User: The target is a DUF493 family protein from a Myxococcales bacterium, possibly just one domain: MTSTPTPPHPRTAPSRDALLAVHDFPGEFIIKVFGPGPEQSDFNTRAAALAREVIRDEARITTRERVTPSGAKVCVTLEMHVLTVEEVEQVYARLYTLRDLLMIL

The starting design is an antibody Fv: VH: QVQLVESGPALVKPTQTLTLTCSFSGFSKKSKGYTISWIRQPPGKALEWLALINGADTKEYSSSLKTRLTISKDTSKSQVVLTMTNMDPVDTATYYCARNDDRHDGLTLDLDLWGRGTLVTVSS VL: QPVLTQPPSASGTPGQRVTISCSGSSSIIRDSEISWYQQVPGTAPKLLIYGNFDTLSGVPDRFSGSKSATSASLAISGLQSEDEADYYCAALDITDYFDVVFGGGTKLTVL

Co-folded model of the target and the binder:
């Protein structure tokens, strides 16, 4: 059995201090979420729905998708008008429940 | 005008930890939220991406180096900090920080603004 | 072996059209948007092409990009002496892990 390095960097909630230092609230906020493409999963629909559980006003959120040419992956772009830093924290917390999440930016 | 400036140059001994800072000059508040990457280039060799951090404190690391790397933002000083442990002479390189244009959809990393680079030499 | 393969060198005379290739697996080339960087010796890299085909503002329109399933190309028409530099392609690789990958670079000599 080989010793493996300690996983150095698990995904964690965004730093509130970092968010407040570089973003204005209320303000515009963009999150990109990467996962399996729509031929393999409903990841795109689940990601958008999770964000809309927090940002309930449809006028404050637009979702866009870009599927890779092979169909293997999708990038869901969440363009939000957020009122508070707590809304951003809640969106990230919901998105981290996606077990098939490949990356979030 | 917006500029990125790396700290250094630096001379470190094998096994020591390298700490580099990337300072923002001329940045607006919005510009501080862009994704910043670190990239290195050994003398005469290719570019190698190391890590990135965005305005939500989301981080990614090179899969081959991630056990040695830590990236963070120090927003009080308008800096991004890279730490790399257990330095070895093969880590001698010019280290760059660069900004990604986050507005593009899809699977892309478009580094549209680069620092001047800083030489890190690991003694033998 | 590098994930993205470029020829180590290329050359041309002023006025010629040269191309620099960047090849790799279809899981990377097809599914990533390729960017191209120019590096004049002693300076930081400079973004030329993003999104496979789009030139950055201020980049001469004689630079262009193209892509197929396993290869991307940078073309330079009307070659000029100031085009002598190293050129790198770049892509994202999320086959197994998240990585940003660069090609090995191509040294372009203008004769």
């Amino acid at each position: 059995m080989t010793s493996t390095p300690t996983p150095p960097h698990p995904r964690t909630a965004p730093s509130r201090d970092a968010l407040l230092a570089v973003h204005d609230f209320p303000g515009e906020f963009i999150i990109k979420v990467f996962g399996p493409g729509p031929e393999q999963s409903d990841f795109n629909t689940r990601a958008a729905a999770l964000a809309r559980e927090v940002i309930r006003d449809e006028a404050r959120i637009t979702t866009r998708e870009r599927v890779t040419p092979s169909g293997a992956k999708v990038c869901v772009t969440l363009e939000m008008h957020v009122l508070t830093v707590e809304e951003v924290e809640q969106v990230y917390a919901r998105l981290y429940t996606l077990r098939d999440l490949l990356m979030i930016l | 005008q917006v500029q990125l400036v790396e700290s250094g140059p630096a001379l470190v001994k094998p096994t020591q930890t390298l700490t580099l800072t990337c300072s923002f000059s001329g940045f607006s508040k919005k510009s501080k939220g862009y994704t910043i990457s670190w990239i290195r280039q050994p003398p005469g060799k290719a570019l190698e991406w190391l890590a990135l951090i965005n305005g939500a404190d989301t981080k990614e690391y090179s899969s081959s180096l991630k056990t040695r790397l830590t990236i963070s933002k120090d927003t009080s000083k308008s800096q991004v900090v890279l730490t790399m442990t257990n330095m070895d002479p093969v880590d001698t390189a010019t280290y760059y920080c660069a900004r990604n244009d986050d507005r593009h959809d899809g699977l892309t990393l478009d580094l549209d603004l680069w620092g001047r680079g800083t030489l890190v030499t690991v003694s033998s | 072996q590098p994930v993205l393969t470029q020829p180590p060198s290329a050359s041309g005379t002023p006025g010629q059209r040269v191309t620099i290739s960047c090849s790799g697996s279809s899981s990377i080339i097809r599914d990533s948007e390729i960017s191209w960087y120019q590096q004049v010796p002693g300076t930081a890299p400079k973004l030329l092409i993003y999104g496979n085909f789009d030139t950055l503002s201020g980049v001469p329109d004689r630079f262009s990009g193209s892509k197929s399933a396993t290869s991307a190309s940078l073309a330079i028409s009307g070659l000029q002496s100031e085009d002598e530099a190293d050129y790198y392609c770049a892509a994202l690789d999320i086959t197994d892990y998240f990585d940003v990958v660069f090609g090995g670079g191509t040294k372009l000599t203008v004769l």

How does it sit?

Model: All structures and binding changes here are computed, not measured. Numbering is sequential along each chain, and residues without a chain label are the target's. Heavy-chain CDR1, CDR2 and framework cover His9 and the stretch from Ala18 to Asp24. Heavy-chain CDR3 lies against strand residues Lys32, Phe34 and Arg64, while light-chain CDR1 meets Arg66 and the loop around Ser70.

User: What happens with leucine in place of heavy-chain Tyr61 and tyrosine in place of light-chain Asp31?

Model: Computed binding goes down sharply. Heavy-chain Tyr61, in CDR2, normally rests against His9, and light-chain Asp31, in CDR1, hydrogen-bonds to Ser70. The variant cannot be placed reliably, so its contacts are unknown.

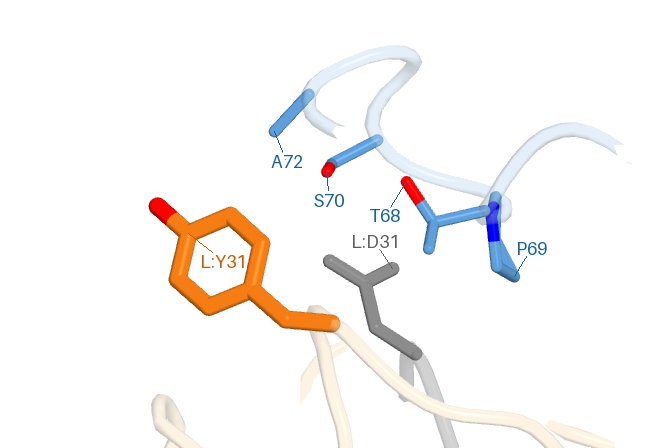
Tyrosine in place of light-chain Asp31 near target Thr68 and Ser70, with the old side chain gray, the new orange and the target blue. Here and below, any dashes link polar atoms that lie close in one sampled model; a bond that most other predictions lack is treated as absent in the text.

User: And tyrosine in place of heavy-chain Leu107, with threonine in place of light-chain Asp31?

Model: Predicted binding is reduced. The CDR3 tyrosine keeps Phe34 and adds Thr68, but the threonine gives up the Ser70 hydrogen bonds for contact with Ala72 and Lys73. The antibody shifts and loses its hold on His9.

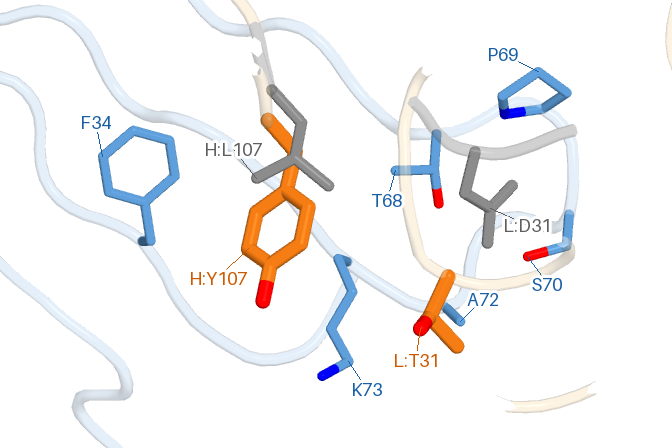
The heavy-chain Leu107 and light-chain Asp31 swaps, with target Phe34, Thr68 and Ser70.

User: Tyrosine in place of heavy-chain Gly106, and aspartate in place of light-chain Glu33?

Model: This pair is predicted to stabilize the complex and becomes the running best. The CDR3 glycine only grazes the target, whereas tyrosine lies against Lys32, Phe34, Arg66 and Cys75, probably filling unused space. The shorter CDR1 acid keeps its salt bridge to Arg66.

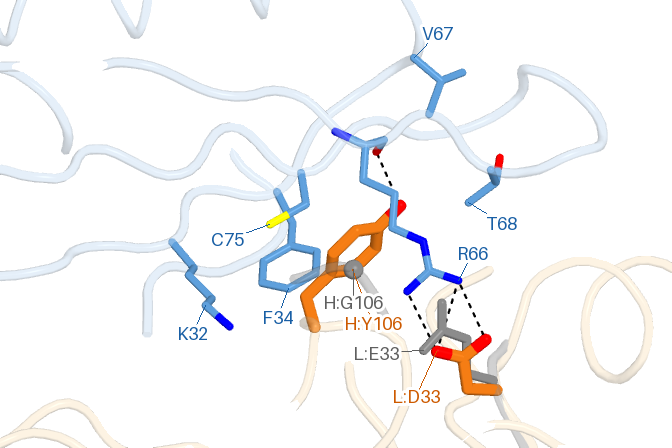
The heavy-chain Gly106 and light-chain Glu33 swaps, with target Lys32, Phe34 and Arg66.

User: What about serine, histidine and glutamine in place of heavy-chain Asp57, Asp105 and Leu107, plus leucine in place of light-chain Ile94?

Model: Predicted binding is greatly reduced. No dependable arrangement emerges. Heavy-chain Asp105 pairs with Arg66 in the running best, so removing its charge is one possible cause.

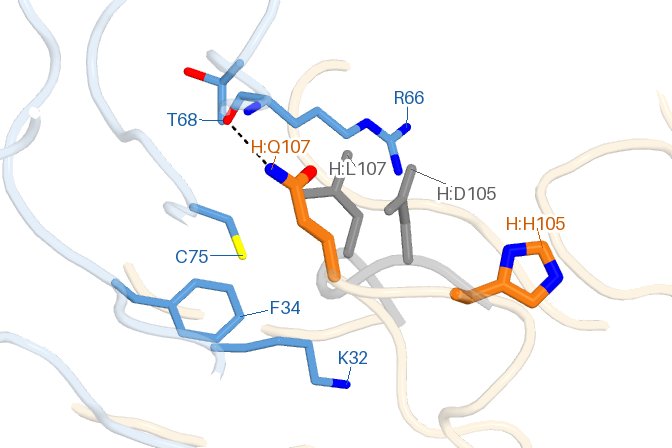
The heavy-chain Asp105 and Leu107 swaps, with target Phe34 and Arg66.

User: Serine, histidine and valine in place of heavy-chain Lys30, Lys32 and Tyr61, with tyrosine in place of light-chain Asp33?

Model: Computed binding goes down. The antibody moves, and none of the new heavy-chain residues holds the target, forfeiting contacts with Ile30 and His9. The tyrosine reaches Pro69 and the Val67 backbone but cannot form the salt bridge to Arg66.

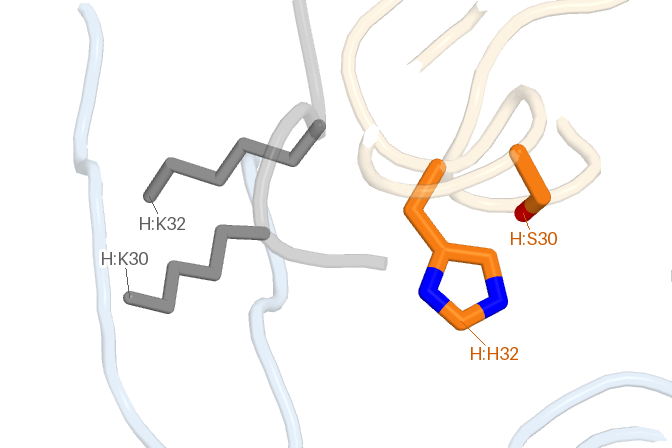
The heavy-chain Lys30 and Lys32 swaps, with the old binder overlaid on the new pose and no target residue close enough to draw.

User: How do phenylalanine and valine fare in place of heavy-chain Gly55 and Asp105?

Model: They are predicted to destabilize the complex severely. The ring meets His23, which the CDR2 glycine only brushes, and valine touches Arg66 without balancing its charge. The binding position shifts, and heavy-chain Lys29 lets go of Leu20 through Val22.

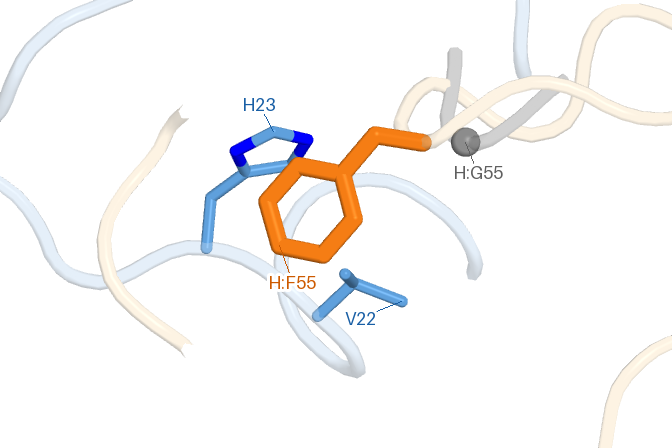
Phenylalanine in place of heavy-chain Gly55, beside target Val22 and His23.

User: Tyrosine and methionine in place of light-chain Asp33 and Phe98?

Model: Computed binding goes down steeply. Methionine keeps light-chain CDR3 against Met103, and tyrosine trades the Arg66 salt bridge for a hydrogen bond. Both trials with this tyrosine lose ground, suggesting that Arg66 prefers a charged partner.

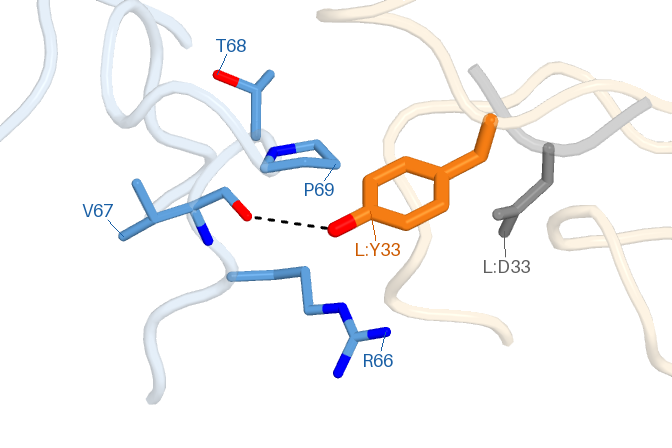
Tyrosine in place of light-chain Asp33, with target Arg66, Val67 and Pro69.

User: Arginine, phenylalanine, tyrosine and asparagine in place of heavy-chain Lys29, Asn54, Asp57 and Tyr61?

Model: Predicted binding is much reduced. The new CDR2 rings find Leu105 and the surface around Leu19 and His23. However, the antibody repositions, arginine loses the lysine's hydrogen bond to Leu20, and asparagine leaves His9.

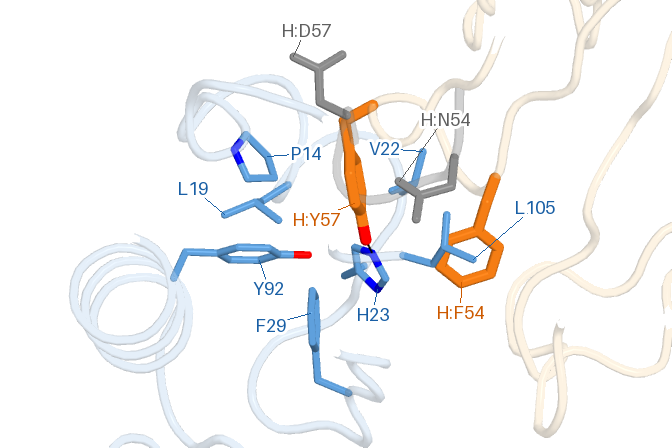
The heavy-chain Asn54 and Asp57 swaps, with target Leu19, His23 and Leu105.

User: Tyrosines in place of heavy-chain Gly55 and Leu107, with methionine and phenylalanine in place of light-chain Arg30 and Asp31?

Model: The set is predicted to destabilize the complex strongly. The rings make broad contact, around His23 and Arg66, but both light-chain residues lose Ser70. The antibody shifts and heavy-chain Tyr106 comes off Arg66, perhaps crowded out by the added bulk.

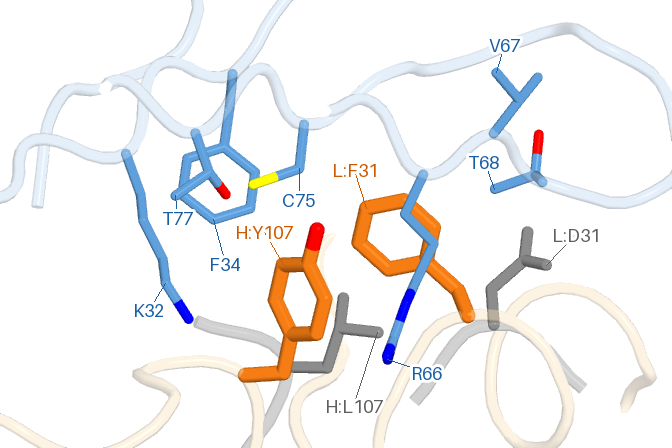
The light-chain Asp31 and heavy-chain Leu107 swaps near target Phe34 and Arg66, with the old binder overlaid on the new pose.

User: Phenylalanine, arginine, threonine and arginine in place of heavy-chain Ala56, Tyr61, Tyr106 and Leu107?

Model: Computed binding goes far down. The original residues touch Tyr92, His9 and the strands around Arg66, while the variant has no trustworthy placement. Putting arginine beside the positive Arg66 may contribute.

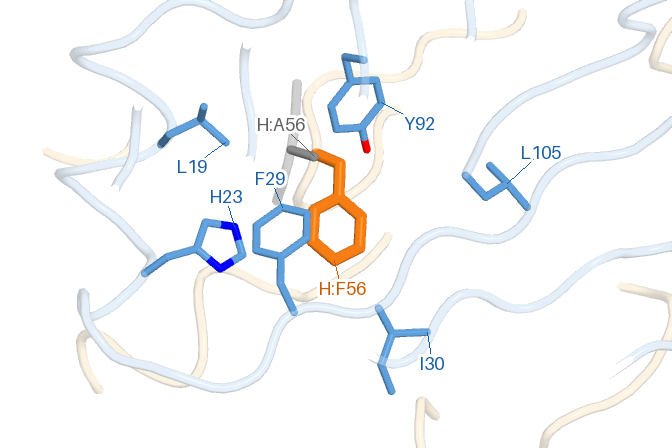
Phenylalanine in place of heavy-chain Ala56 near target Leu19 and Tyr92, with the variant overlaid on the earlier pose.

User: Phenylalanine in place of heavy-chain Tyr106, and isoleucine in place of light-chain Asp31?

Model: Predicted binding is heavily reduced. The swaps remove a hydroxyl from the ring on the strands and the acid that hydrogen-bonds to Ser70. With the structure uncertain, their effects cannot be separated.

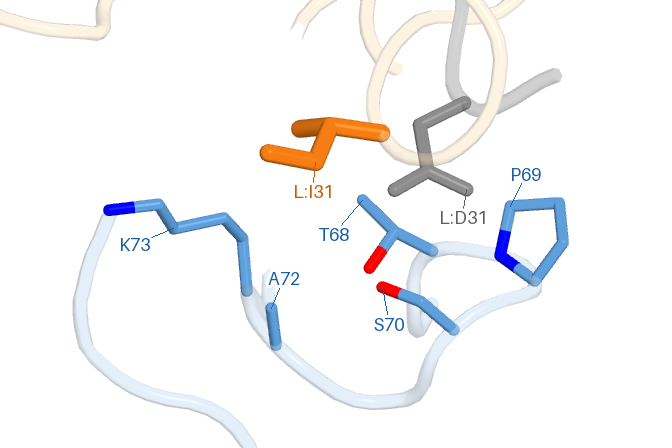
Isoleucine in place of light-chain Asp31, near target Thr68, Ser70 and Lys73.

User: Methionine in place of heavy-chain Ser28, with phenylalanine, serine and asparagine in place of light-chain Arg30, Asp31 and Asp96?

Model: Together they are predicted to destabilize the complex greatly. Methionine and asparagine sit where there is little contact before or after. Phenylalanine keeps Ser70 but loses Pro69, serine fails to reproduce the aspartate's hydrogen bonds, and the antibody moves.

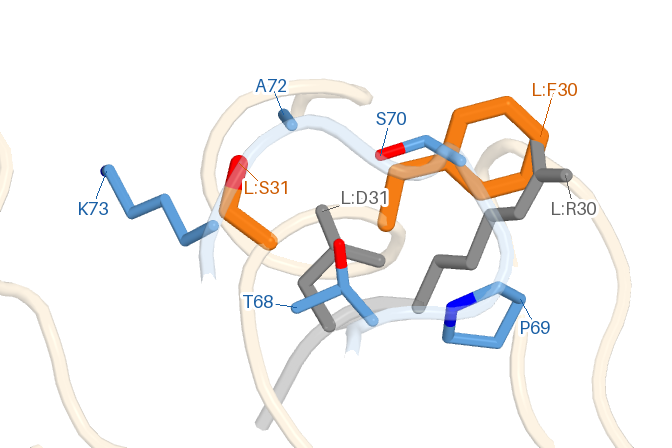
The light-chain Arg30 and Asp31 swaps, with target Pro69, Ser70 and Lys73.

User: Isoleucine and valine in place of heavy-chain Thr58 and Leu107, with glycine and phenylalanine in place of light-chain Arg30 and Ile94?

Model: Predicted binding is improved, making this the running best. In CDR2, isoleucine nestles against Pro14 and Tyr92, where threonine makes little contact. Valine moves off Arg66 onto Phe34, Thr68 and Cys75. Glycine's backbone hydrogen-bonds to Ser70, and the CDR3 phenylalanine adds Leu102 while keeping Lys73. Heavy-chain Asp105 now pairs with Lys32 and Arg64 instead of Arg66. Better nonpolar fit is a plausible reason, though no swap is isolated.

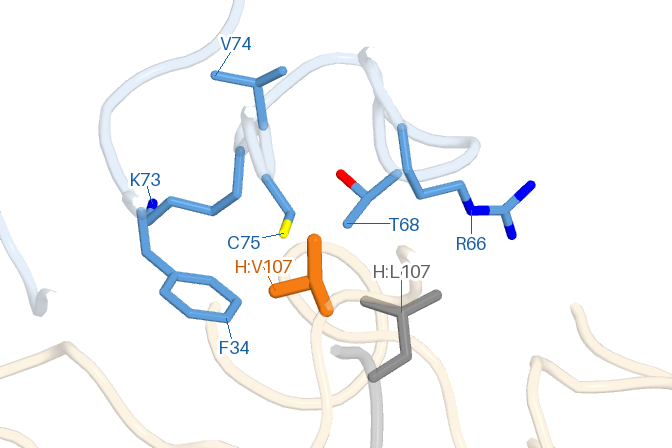
Valine in place of heavy-chain Leu107, with target Phe34, Thr68 and Cys75.

User: Valine in place of heavy-chain Ala56, and glycine in place of light-chain Tyr97?

Model: Computed binding goes up, and both swaps join the running best. Valine exchanges alanine's Tyr92 contact and Ser15 backbone bond for Pro14 and Leu19, which suit a small hydrophobic branch. The CDR3 glycine gives up Pro7 and Pro8, while heavy-chain Leu69 regains a backbone bond to His9. Either swap could be responsible.

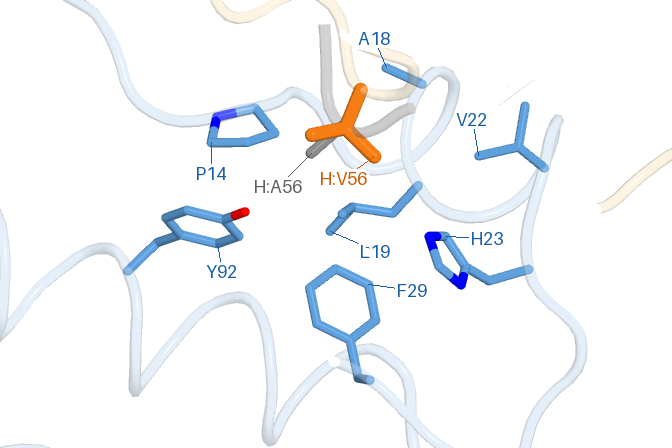
Valine in place of heavy-chain Ala56, with target Pro14, Leu19 and Tyr92.

User: Isoleucine and valine in place of heavy-chain Asp102 and Asp105?

Model: These CDR3 swaps are predicted to destabilize the complex. Isoleucine keeps the backbone bond to Lys32 and adds Ile30 and Leu105. Valine, though, loses the salt bridges to Lys32 and Arg64 and the hydrogen bond to Thr77, which probably outweighs those gains.

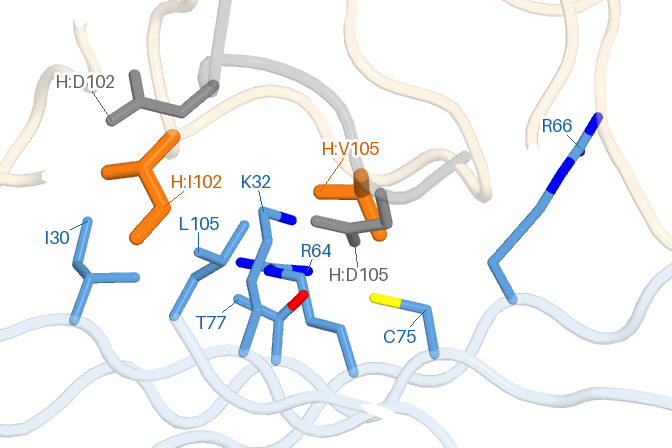
The heavy-chain Asp102 and Asp105 swaps, with target Lys32, Arg64 and Thr77.

User: Arginine, alanine, threonine and proline in place of heavy-chain Lys29, Glu60, His104 and Asp105?

Model: Predicted binding is reduced. Threonine preserves the backbone bond to Lys32, but the other swaps break salt bridges: arginine with Asp24, alanine with Arg11, and proline with Lys32 and Arg64. That lost charge pairing is the likely cost.

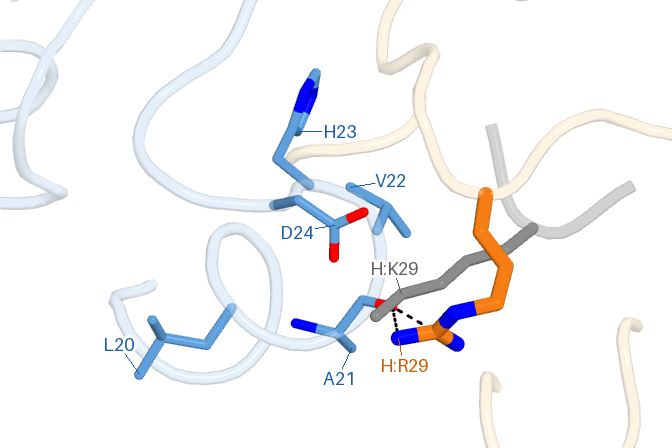
Arginine in place of heavy-chain Lys29, with target Ala21, Val22 and Asp24.

User: Which design comes out best overall?

Model: The one carrying heavy-chain Val56, Ile58, Tyr106 and Val107 with light-chain Gly30, Asp33, Phe94 and Gly97. Its predicted binding is greatly improved over the start, and its interface is modelled with confidence.

Its sequence is: VH: QVQLVESGPALVKPTQTLTLTCSFSGFSKKSKGYTISWIRQPPGKALEWLALINGVDIKEYSSSLKTRLTISKDTSKSQVVLTMTNMDPVDTATYYCARNDDRHDYVTLDLDLWGRGTLVTVSS VL: QPVLTQPPSASGTPGQRVTISCSGSSSIIGDSDISWYQQVPGTAPKLLIYGNFDTLSGVPDRFSGSKSATSASLAISGLQSEDEADYYCAALDFTDGFDVVFGGGTKLTVL

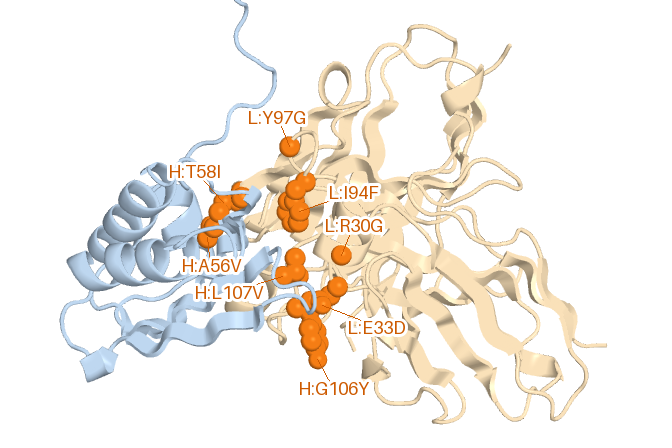
The whole final complex, with the target pale blue, the binder pale orange and the changed side chains as orange spheres.

User: What does this target want from a binder?

Model: The predictions favor acids facing its basic residues: heavy-chain Asp105 for Lys32 and Arg64, heavy-chain Glu60 for Arg11, light-chain Asp33 for Arg66, and light-chain Asp31 for Lys73. Heavy-chain Lys29 answers Asp24.

They also favor modest hydrophobic branches at heavy-chain 56, 58 and 107, against Pro14, Leu19, Tyr92 and Phe34. Rings suit heavy-chain 61 and 106, against His9 and Arg66, and light-chain 94 and 98, against Leu102 and Met103.

Since every trial combines swaps, the warnings are inferences. The predictions argue against replacing heavy-chain Tyr61, putting rings at heavy-chain 55 or 107, or trading the acids at heavy-chain 105 and light-chain 31 and 33 for uncharged side chains, even ones that touch more of the target.